A protein surface built from loops and helices poses an awkward chemical problem: nonpolar side chains, charges and backbone groups lie side by side, and a binder must compensate for the water it strips from each polar group it covers. Here the surface belonged to the 16S rRNA aminocarboxypropyltransferase of Methanocaldococcus jannaschii, and the binder was a helical miniprotein of 63 residues. All structures and binding effects described here were computed, and none was measured.

Target sequence: MITMPKLFIYHANQCNPKKCTSLKMAKMNKAILLKNPYKVPKNSLILNPYAEKALSPEDKEIVEKFGITALDCSWKEAELMFKKFKFKNQRSLPFLVACNPINYGKPCMLSTLEAFIAALYITNFKDEAWDLTSCFKWAETFIKVNYELLERYSNAKNSMEVVEIQQDFLRK

Starting binder sequence: QSEREAIREKLAELRKRWPGSAKYQMFVSLYELDRRDPERWEEWAPDVLEFLRRLIRYYEARR

In silico complex, binder last:
């Protein structure tokens, strides 16, 4: 594959430069940093942790054609954006365990880097997901720790099956 | 603990209201950590509670 899906980050100022995965990704040319909310691609797949639809392999065409956008801003700012803009393709990531140093081992506390790795992996851009792990030494661990889940999610038929896989895993 | 009971009641309410929501299904399952791994639940409870409160606010604002 010659062309990678485009990755966009709406980034409000105020993160620790040493720990901020958004700035690191932009510095390494892995993602496009956006400060103007009107420039967020409205047709891209928007990672919203509160979206009613889980990300699944069905989203591969959206990701390939329009890319993925993460909102790296306060929840208050994100709520205002969701009220103001009608984003077509909002998805939540299913259960995964964070491996970033701040929230290691916690559910649902993914860094922006981990969120992109997961989104690419689940939509079957796995080489691209592995490529992103070069941004931080700990990032490879995220795929390894979540390997069973990521593989199962990436083989799901649709969003409902992703939820079923999550529920089966958490039940055990 | 009365907080655990309040969480259980709210999760049951949210499950009924949005039975197809991936996030509510996830939080229903995370509630079971209270019984399977209470040490981990105590470690995670502040973050889970904060996320749950934000989730409820988010959905109620969109009614």
């Amino acid at each position: 594959m010659i062309t990678m899906p485009k990755l966009f980050i709406y980034h409000a100022n105020q993160c620790n430069p040493k720990k901020c995965t958004s700035l690191k990704m932009a510095k390494m040319n892995k993602a496009i940093l956006l400060k103007n909310p009107y420039k967020v691609p409205k047709n891209s797949l928007i990672l919203n942790p509160y979206a009613e639809k889980a990300l699944s392999p069905e989203d591969k065409e959206i990701v390939e054609k329009f890319g993925i956008t993460a909102l790296d801003c306060s929840w208050k700012e994100a709520e205002l954006m969701f009220k103001k803009f009608k984003f077509k393709n909002q998805r939540s990531l299913p259960f995964l365990v964070a491996c970033n140093p701040i929230n290691y081992g916690k559910p649902c506390m993914l860094s922006t880097l981990e969120a992109f790795i997961a989104a690419l992996y689940i939509t079957n851009f796995k080489d691209e997901a592995w490529d992103l792990t070069s941004c931080f030494k700990w990032a490879e661990t995220f795929i390894k720790v979540n390997y069973e889940l990521l593989e199962r999610y990436s083989n799901a038929k649709n969003s409902m099956e992703v939820v079923e896989i999550q529920q089966d895993f958490l039940r055990k | 603990q009365s907080e655990r009971e309040a969480i259980r009641e709210k999760l049951a309410e949210l499950r009924k209201r949005w039975p197809g929501s991936a996030k509510y299904q996830m939080f229903v399952s995370l509630y079971e950590l209270d019984r399977r791994d209470p040490e981990r639940w105590e470690e995670w409870a502040p973050d889970v509670l904060e996320f749950l409160r934000r989730l409820i606010r988010y959905y109620e604002a969109r009614r």

Each variant was made from, and compared with, the best design at that point, called the parent sequence. Mutations always refer to the binder.

The first variant, R36F+D47Q+F51M, was expected to make no difference. It removed a charge from each of helices 2 and 3 and traded a helix 3 ring for a flexible chain. Like the starting design, it could not be placed reliably on the target, so there were no contacts to interpret.

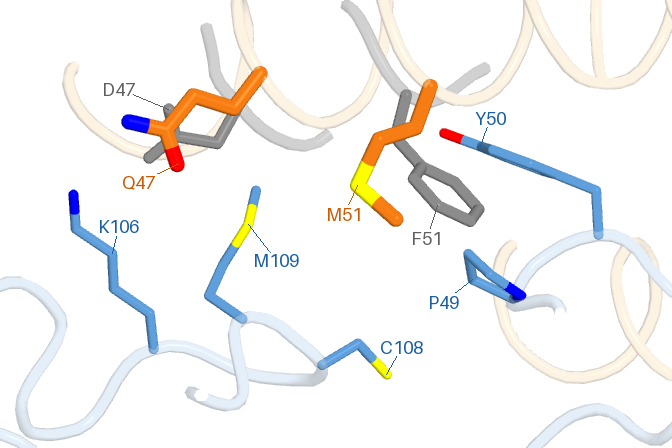
F51M and D47Q with target Pro49, Tyr50 and Lys106, showing old side chains in gray, new ones in orange and target residues in blue. The close-ups each come from a single predicted structure, whose polar contacts are dashed; the text counts only contacts that most of the models share.

K23F+R36Q was expected neither to help nor to hurt. Replacing two positive charges on helix 2 with a ring and a neutral amide left the binding mode undefined.

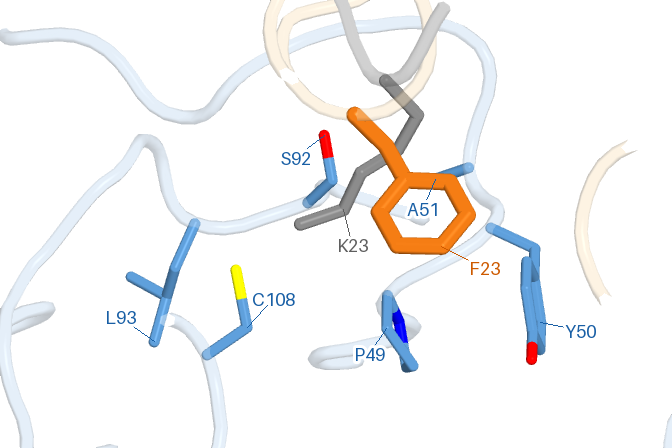
K23F with target Pro49, Tyr50, Ala51, Ser92 and Leu93.

With M26S+F51V, the prediction stayed just as poor. Both mutations shrank nonpolar side chains, on helices 2 and 3 respectively, and no convincing complex emerged.

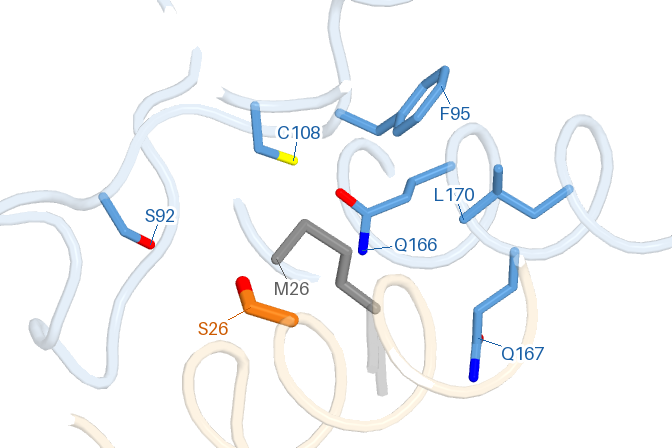
M26S with target Phe95, Cys108 and Gln166.

M26I+F51H+R54L brought no expected benefit. A branched side chain on helix 2, with a more polar ring and one less charge on helix 3, left the docking uncertain.

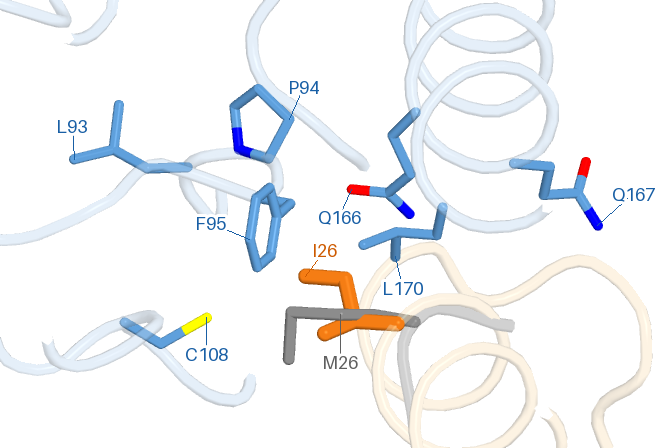
M26I with target Leu93, Pro94, Phe95, Cys108 and Gln166.

W41M+R54K was not expected to change anything. Helix 3 lost a bulky indole and exchanged one cation for another, still without a dependable interface.

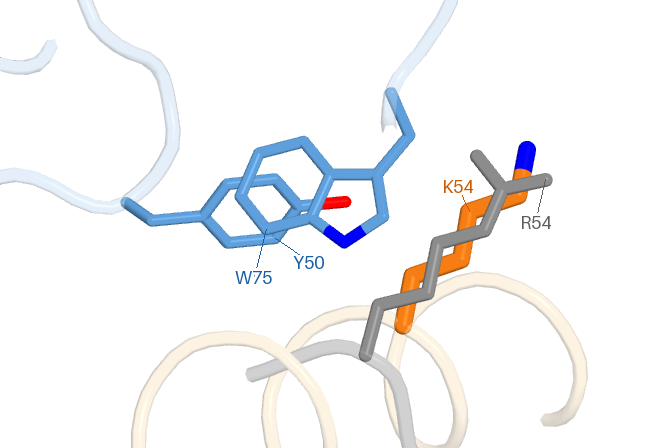
R54K with target Tyr50 and Trp75.

Q25F was predicted to fare as poorly as the parent sequence. An aromatic ring on helix 2 offered more surface to bury than the amide had, but the binder remained unanchored.

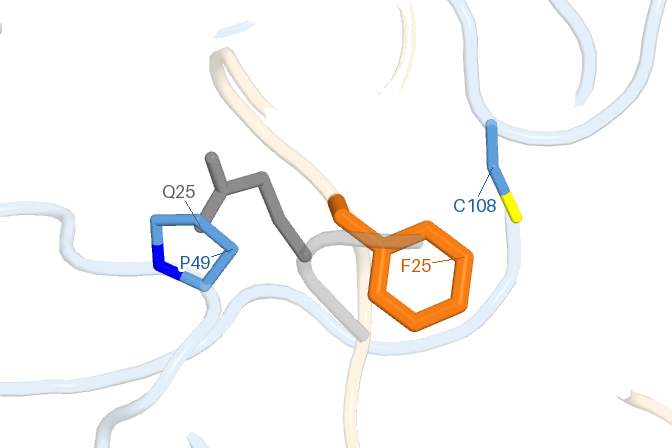
Q25F with target Pro49 and Cys108, the old binder superimposed on the new pose.

For W18N, the expected effect was also neutral. Putting a small polar residue in place of the loop tryptophan did not settle the binder's orientation.

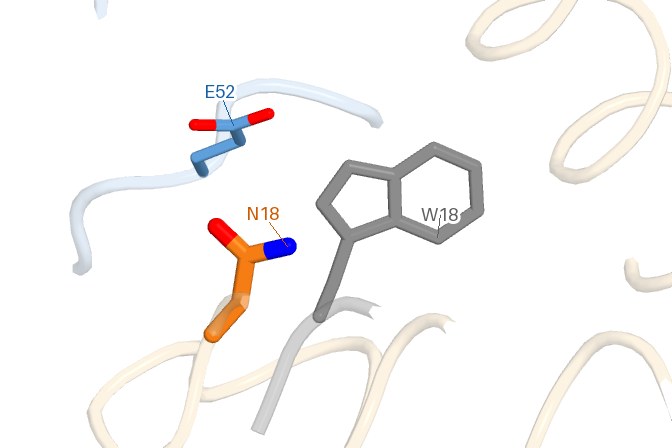
W18N with target Glu52.

Q25W+S29Y was expected to leave binding about the same. Two large aromatics a turn apart on helix 2 produced no trustworthy placement, and the starting design remained the parent sequence.

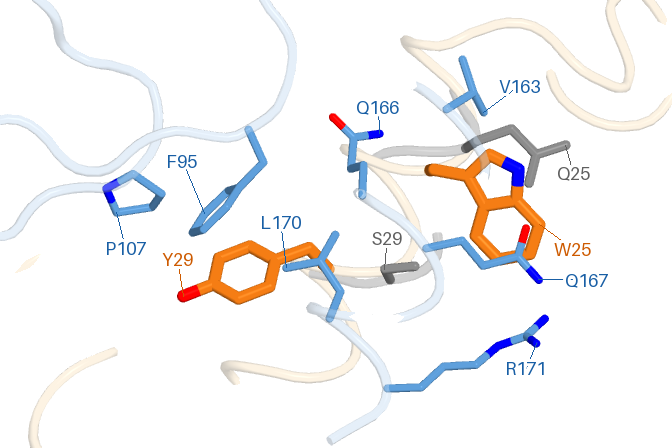
Q25W and S29Y with target Phe95, Val163, Gln166, Gln167 and Leu170.

E3K+R62M was expected to help greatly, and it became the parent sequence. The binder now had a defined position. Its Met62, near the end of helix 3, lay against target Glu79, Phe82 and Lys83, while Lys3 on helix 1 made no lasting contact with the target. Methionine plausibly suited the phenyl ring and the aliphatic stems of the two charged residues, whereas arginine would have brought a positive charge close to target Lys83. The mutations arrived together, however, so an indirect contribution from the charge reversal at position 3 could not be excluded.

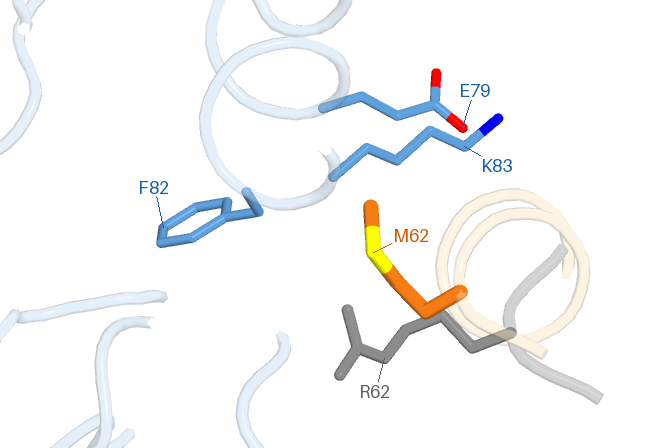
R62M with target Glu79, Phe82 and Lys83.

M26R+R35Q was expected to hurt and was dropped. On binder helix 2, Met26 had nestled against target Phe95, Cys108 and Gln166. Arginine kept only Cys108 of these and hydrogen-bonded to the backbone of target Pro49 and Leu93. Nearby contacts shifted too: binder Ala22 lost its backbone hydrogen bond with target Glu52 and its contact with Ala54, while binder Ser21 and Tyr24 came against that loop. The new hydrogen bonds may not have repaid these losses. Position 35 stayed out of the interface, although its mutation was not tested separately.

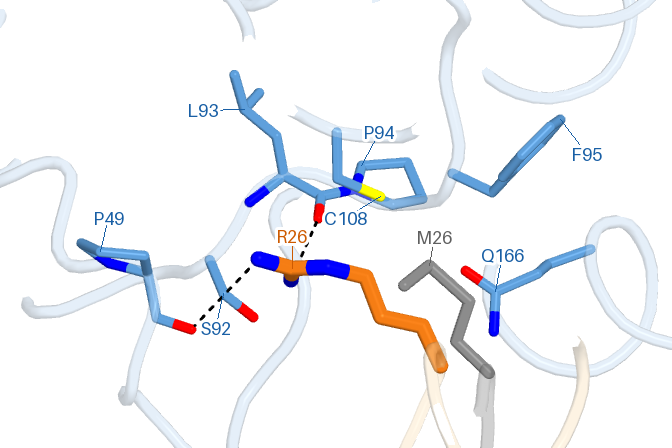
M26R with target Pro49, Leu93, Phe95, Cys108 and Gln166.

K23P was expected to help by a wide margin and was carried forward. Binder Lys23 had touched target Ser92 and hydrogen-bonded to the backbone of Leu93. Proline instead rested on target Tyr50 and Ala51. Proline is often well tolerated near the start of a helix, as here in helix 2, and its compact ring probably offered nonpolar contact without the cost of immobilizing a long, charged chain.

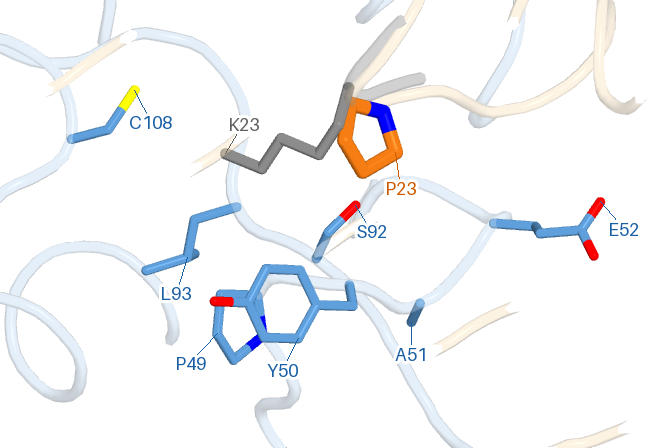
K23P with target Tyr50, Ala51, Ser92 and Leu93.

P23S was expected to hurt badly, so proline stayed. Serine gave up the packing against target Tyr50 and Ala51 for a hydrogen bond to the backbone of Pro49. Polar contacts also appeared elsewhere, including a hydrogen bond from binder Gln25 to target Gln167 and a salt bridge from binder Glu32 to target Arg171. Since both lysine and serine bonded to the target backbone and both fell well short of proline, shape and rigidity seemed to matter more at this position.

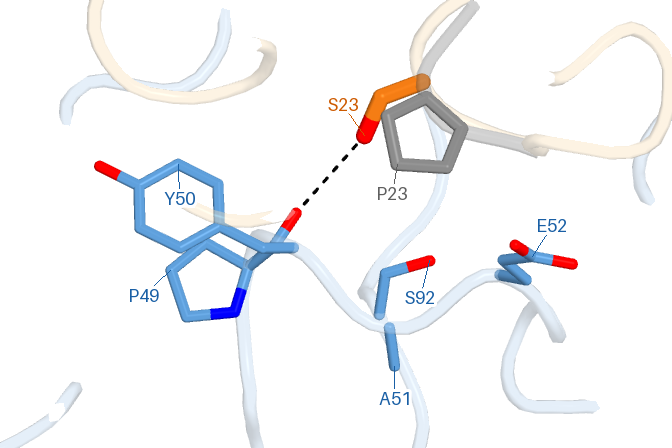
P23S with target Pro49, Tyr50 and Ala51.

For M26K+L30I+R54K, the expected harm was large, and the parent sequence was kept. Binder Lys26 retained methionine's partners, adding target Pro94 and a hydrogen bond to the backbone of Leu93. Binder Ile30, on helix 2, still met target Phe95 and Pro107 but no longer reached Leu170, while binder Lys54 lay on target Tyr50 as arginine had. Farther along helix 3, Tyr59 lost its hydrogen bond to the target's Tyr50 backbone, and Ala61 lost touch with target Glu79. Isoleucine's branching or a subtle shift of helix 3 might have been responsible, but no single mutation could be blamed.

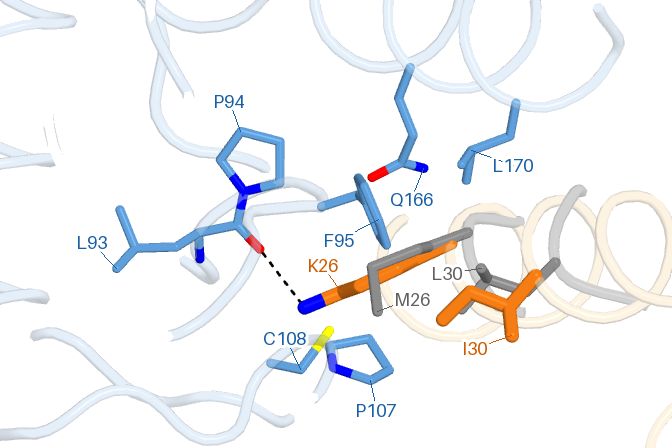
M26K and L30I with target Leu93, Pro94, Phe95, Pro107 and Leu170.

Q25L+M26K+D34M was expected to help, and all three helix 2 mutations entered the parent sequence. Binder Leu25 touched target Val163 as glutamine had, presumably making a better nonpolar match. Lys26 again lay along target Pro94, Phe95, Cys108 and Gln166 and bonded to the Leu93 backbone, preserving packing that arginine had lost. Position 34 had no stable target contact before or after.

As in the preceding variant, binder Pro23 gained contact with target Glu52, and position 30 lost target Leu170. Neither those shifts nor Lys26 alone could therefore explain the opposite outcomes. Lysine was evidently acceptable in this company, but its own contribution remained unknown.

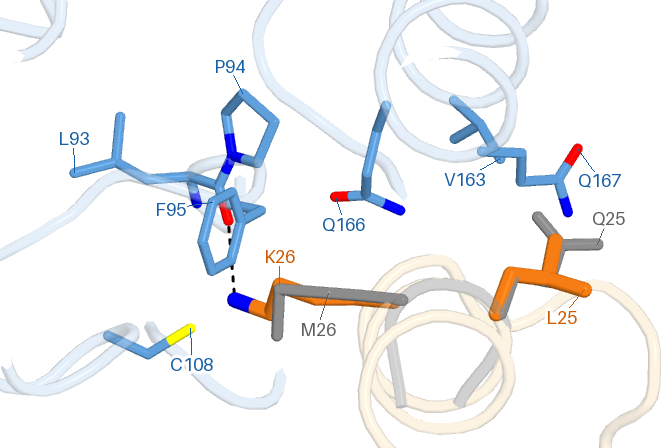
M26K and Q25L with target Leu93, Phe95, Cys108, Val163 and Gln166.

D47S was expected to have little effect and was not retained. Asp47 on binder helix 3 had formed a salt bridge with target Lys106, whereas serine only grazed target Met109. Binder Tyr59 also stopped packing against target Tyr50. The salt bridge apparently contributed little, as often happens when water competes for both charges.

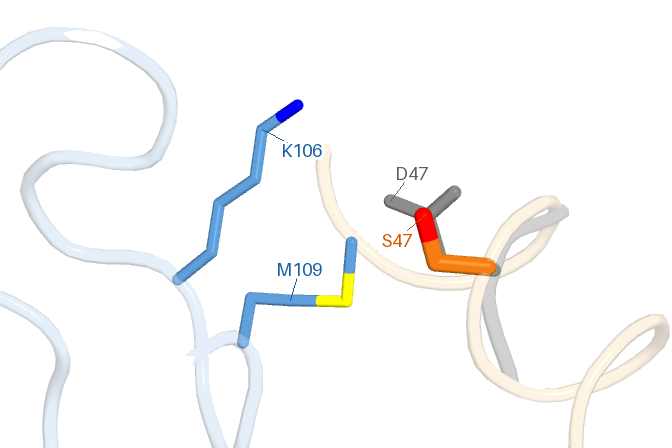
D47S with target Lys106 and Met109.

F27M+D47S+Y59K was expected to hurt severely, and the binder could no longer be placed with confidence. Its Tyr59 had lain against target Tyr50 and Glu52 and hydrogen-bonded to the Tyr50 backbone. Phe27, on binder helix 2, had made no persistent target contact but may have supported the binder's own fold. Because D47S alone had been tolerated, the loss of one or both aromatic rings was the likelier cause.

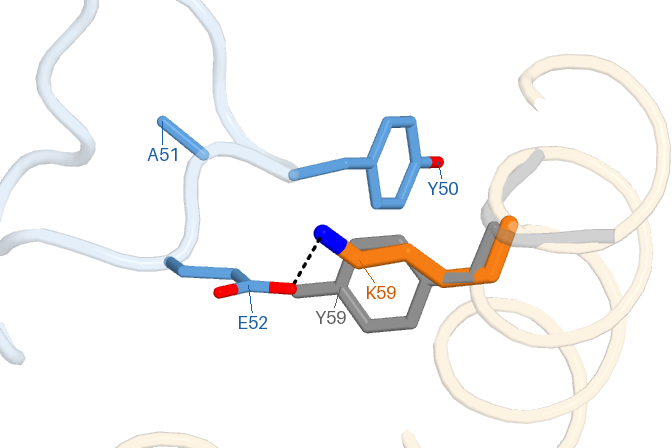
Y59K with target Tyr50, Ala51 and Glu52.

The best design overall carried E3K+K23P+Q25L+M26K+D34M+R62M. It had a confidently modelled interface and was predicted to be far better than the start.

Final binder sequence: QSKREAIREKLAELRKRWPGSAPYLKFVSLYELMRRDPERWEEWAPDVLEFLRRLIRYYEAMR

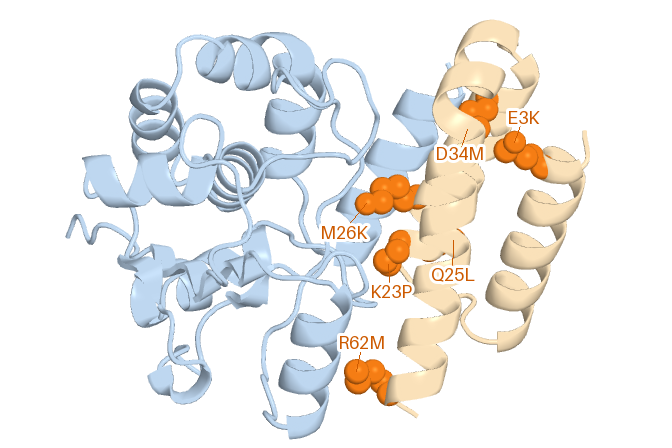
The whole final complex, with the target in pale blue, the binder in pale orange and side chains that differ from the start as orange spheres.

The predictions favored a binder that engaged this target with two helices. On helix 2, the clearest preference was for proline at 23, against target Tyr50 and Ala51, beside the backbone hydrogen bond between binder Ala22 and target Glu52. Position 26 accepted a long, unbranched chain, methionine or lysine, lying along target Phe95 and Cys108. The best design also had leucines at 25, facing target Val163, and at 30, facing target Phe95 and Pro107, although neither was tested alone.

On helix 3, the favored design surrounded target Tyr50 with Phe51, Arg54, Leu55, Tyr58 and Tyr59, a largely aromatic and nonpolar group, and set an uncharged methionine at 62 against target Phe82. The acid at 47 appeared dispensable. The predictions argued against serine or lysine at 23 and, less directly, against arginine at 26, the pairing of isoleucine at 30 with lysine at 54, and removing the rings at 27 and 59 together. Above all, they favored keeping close nonpolar packing over trading it for extra hydrogen bonds.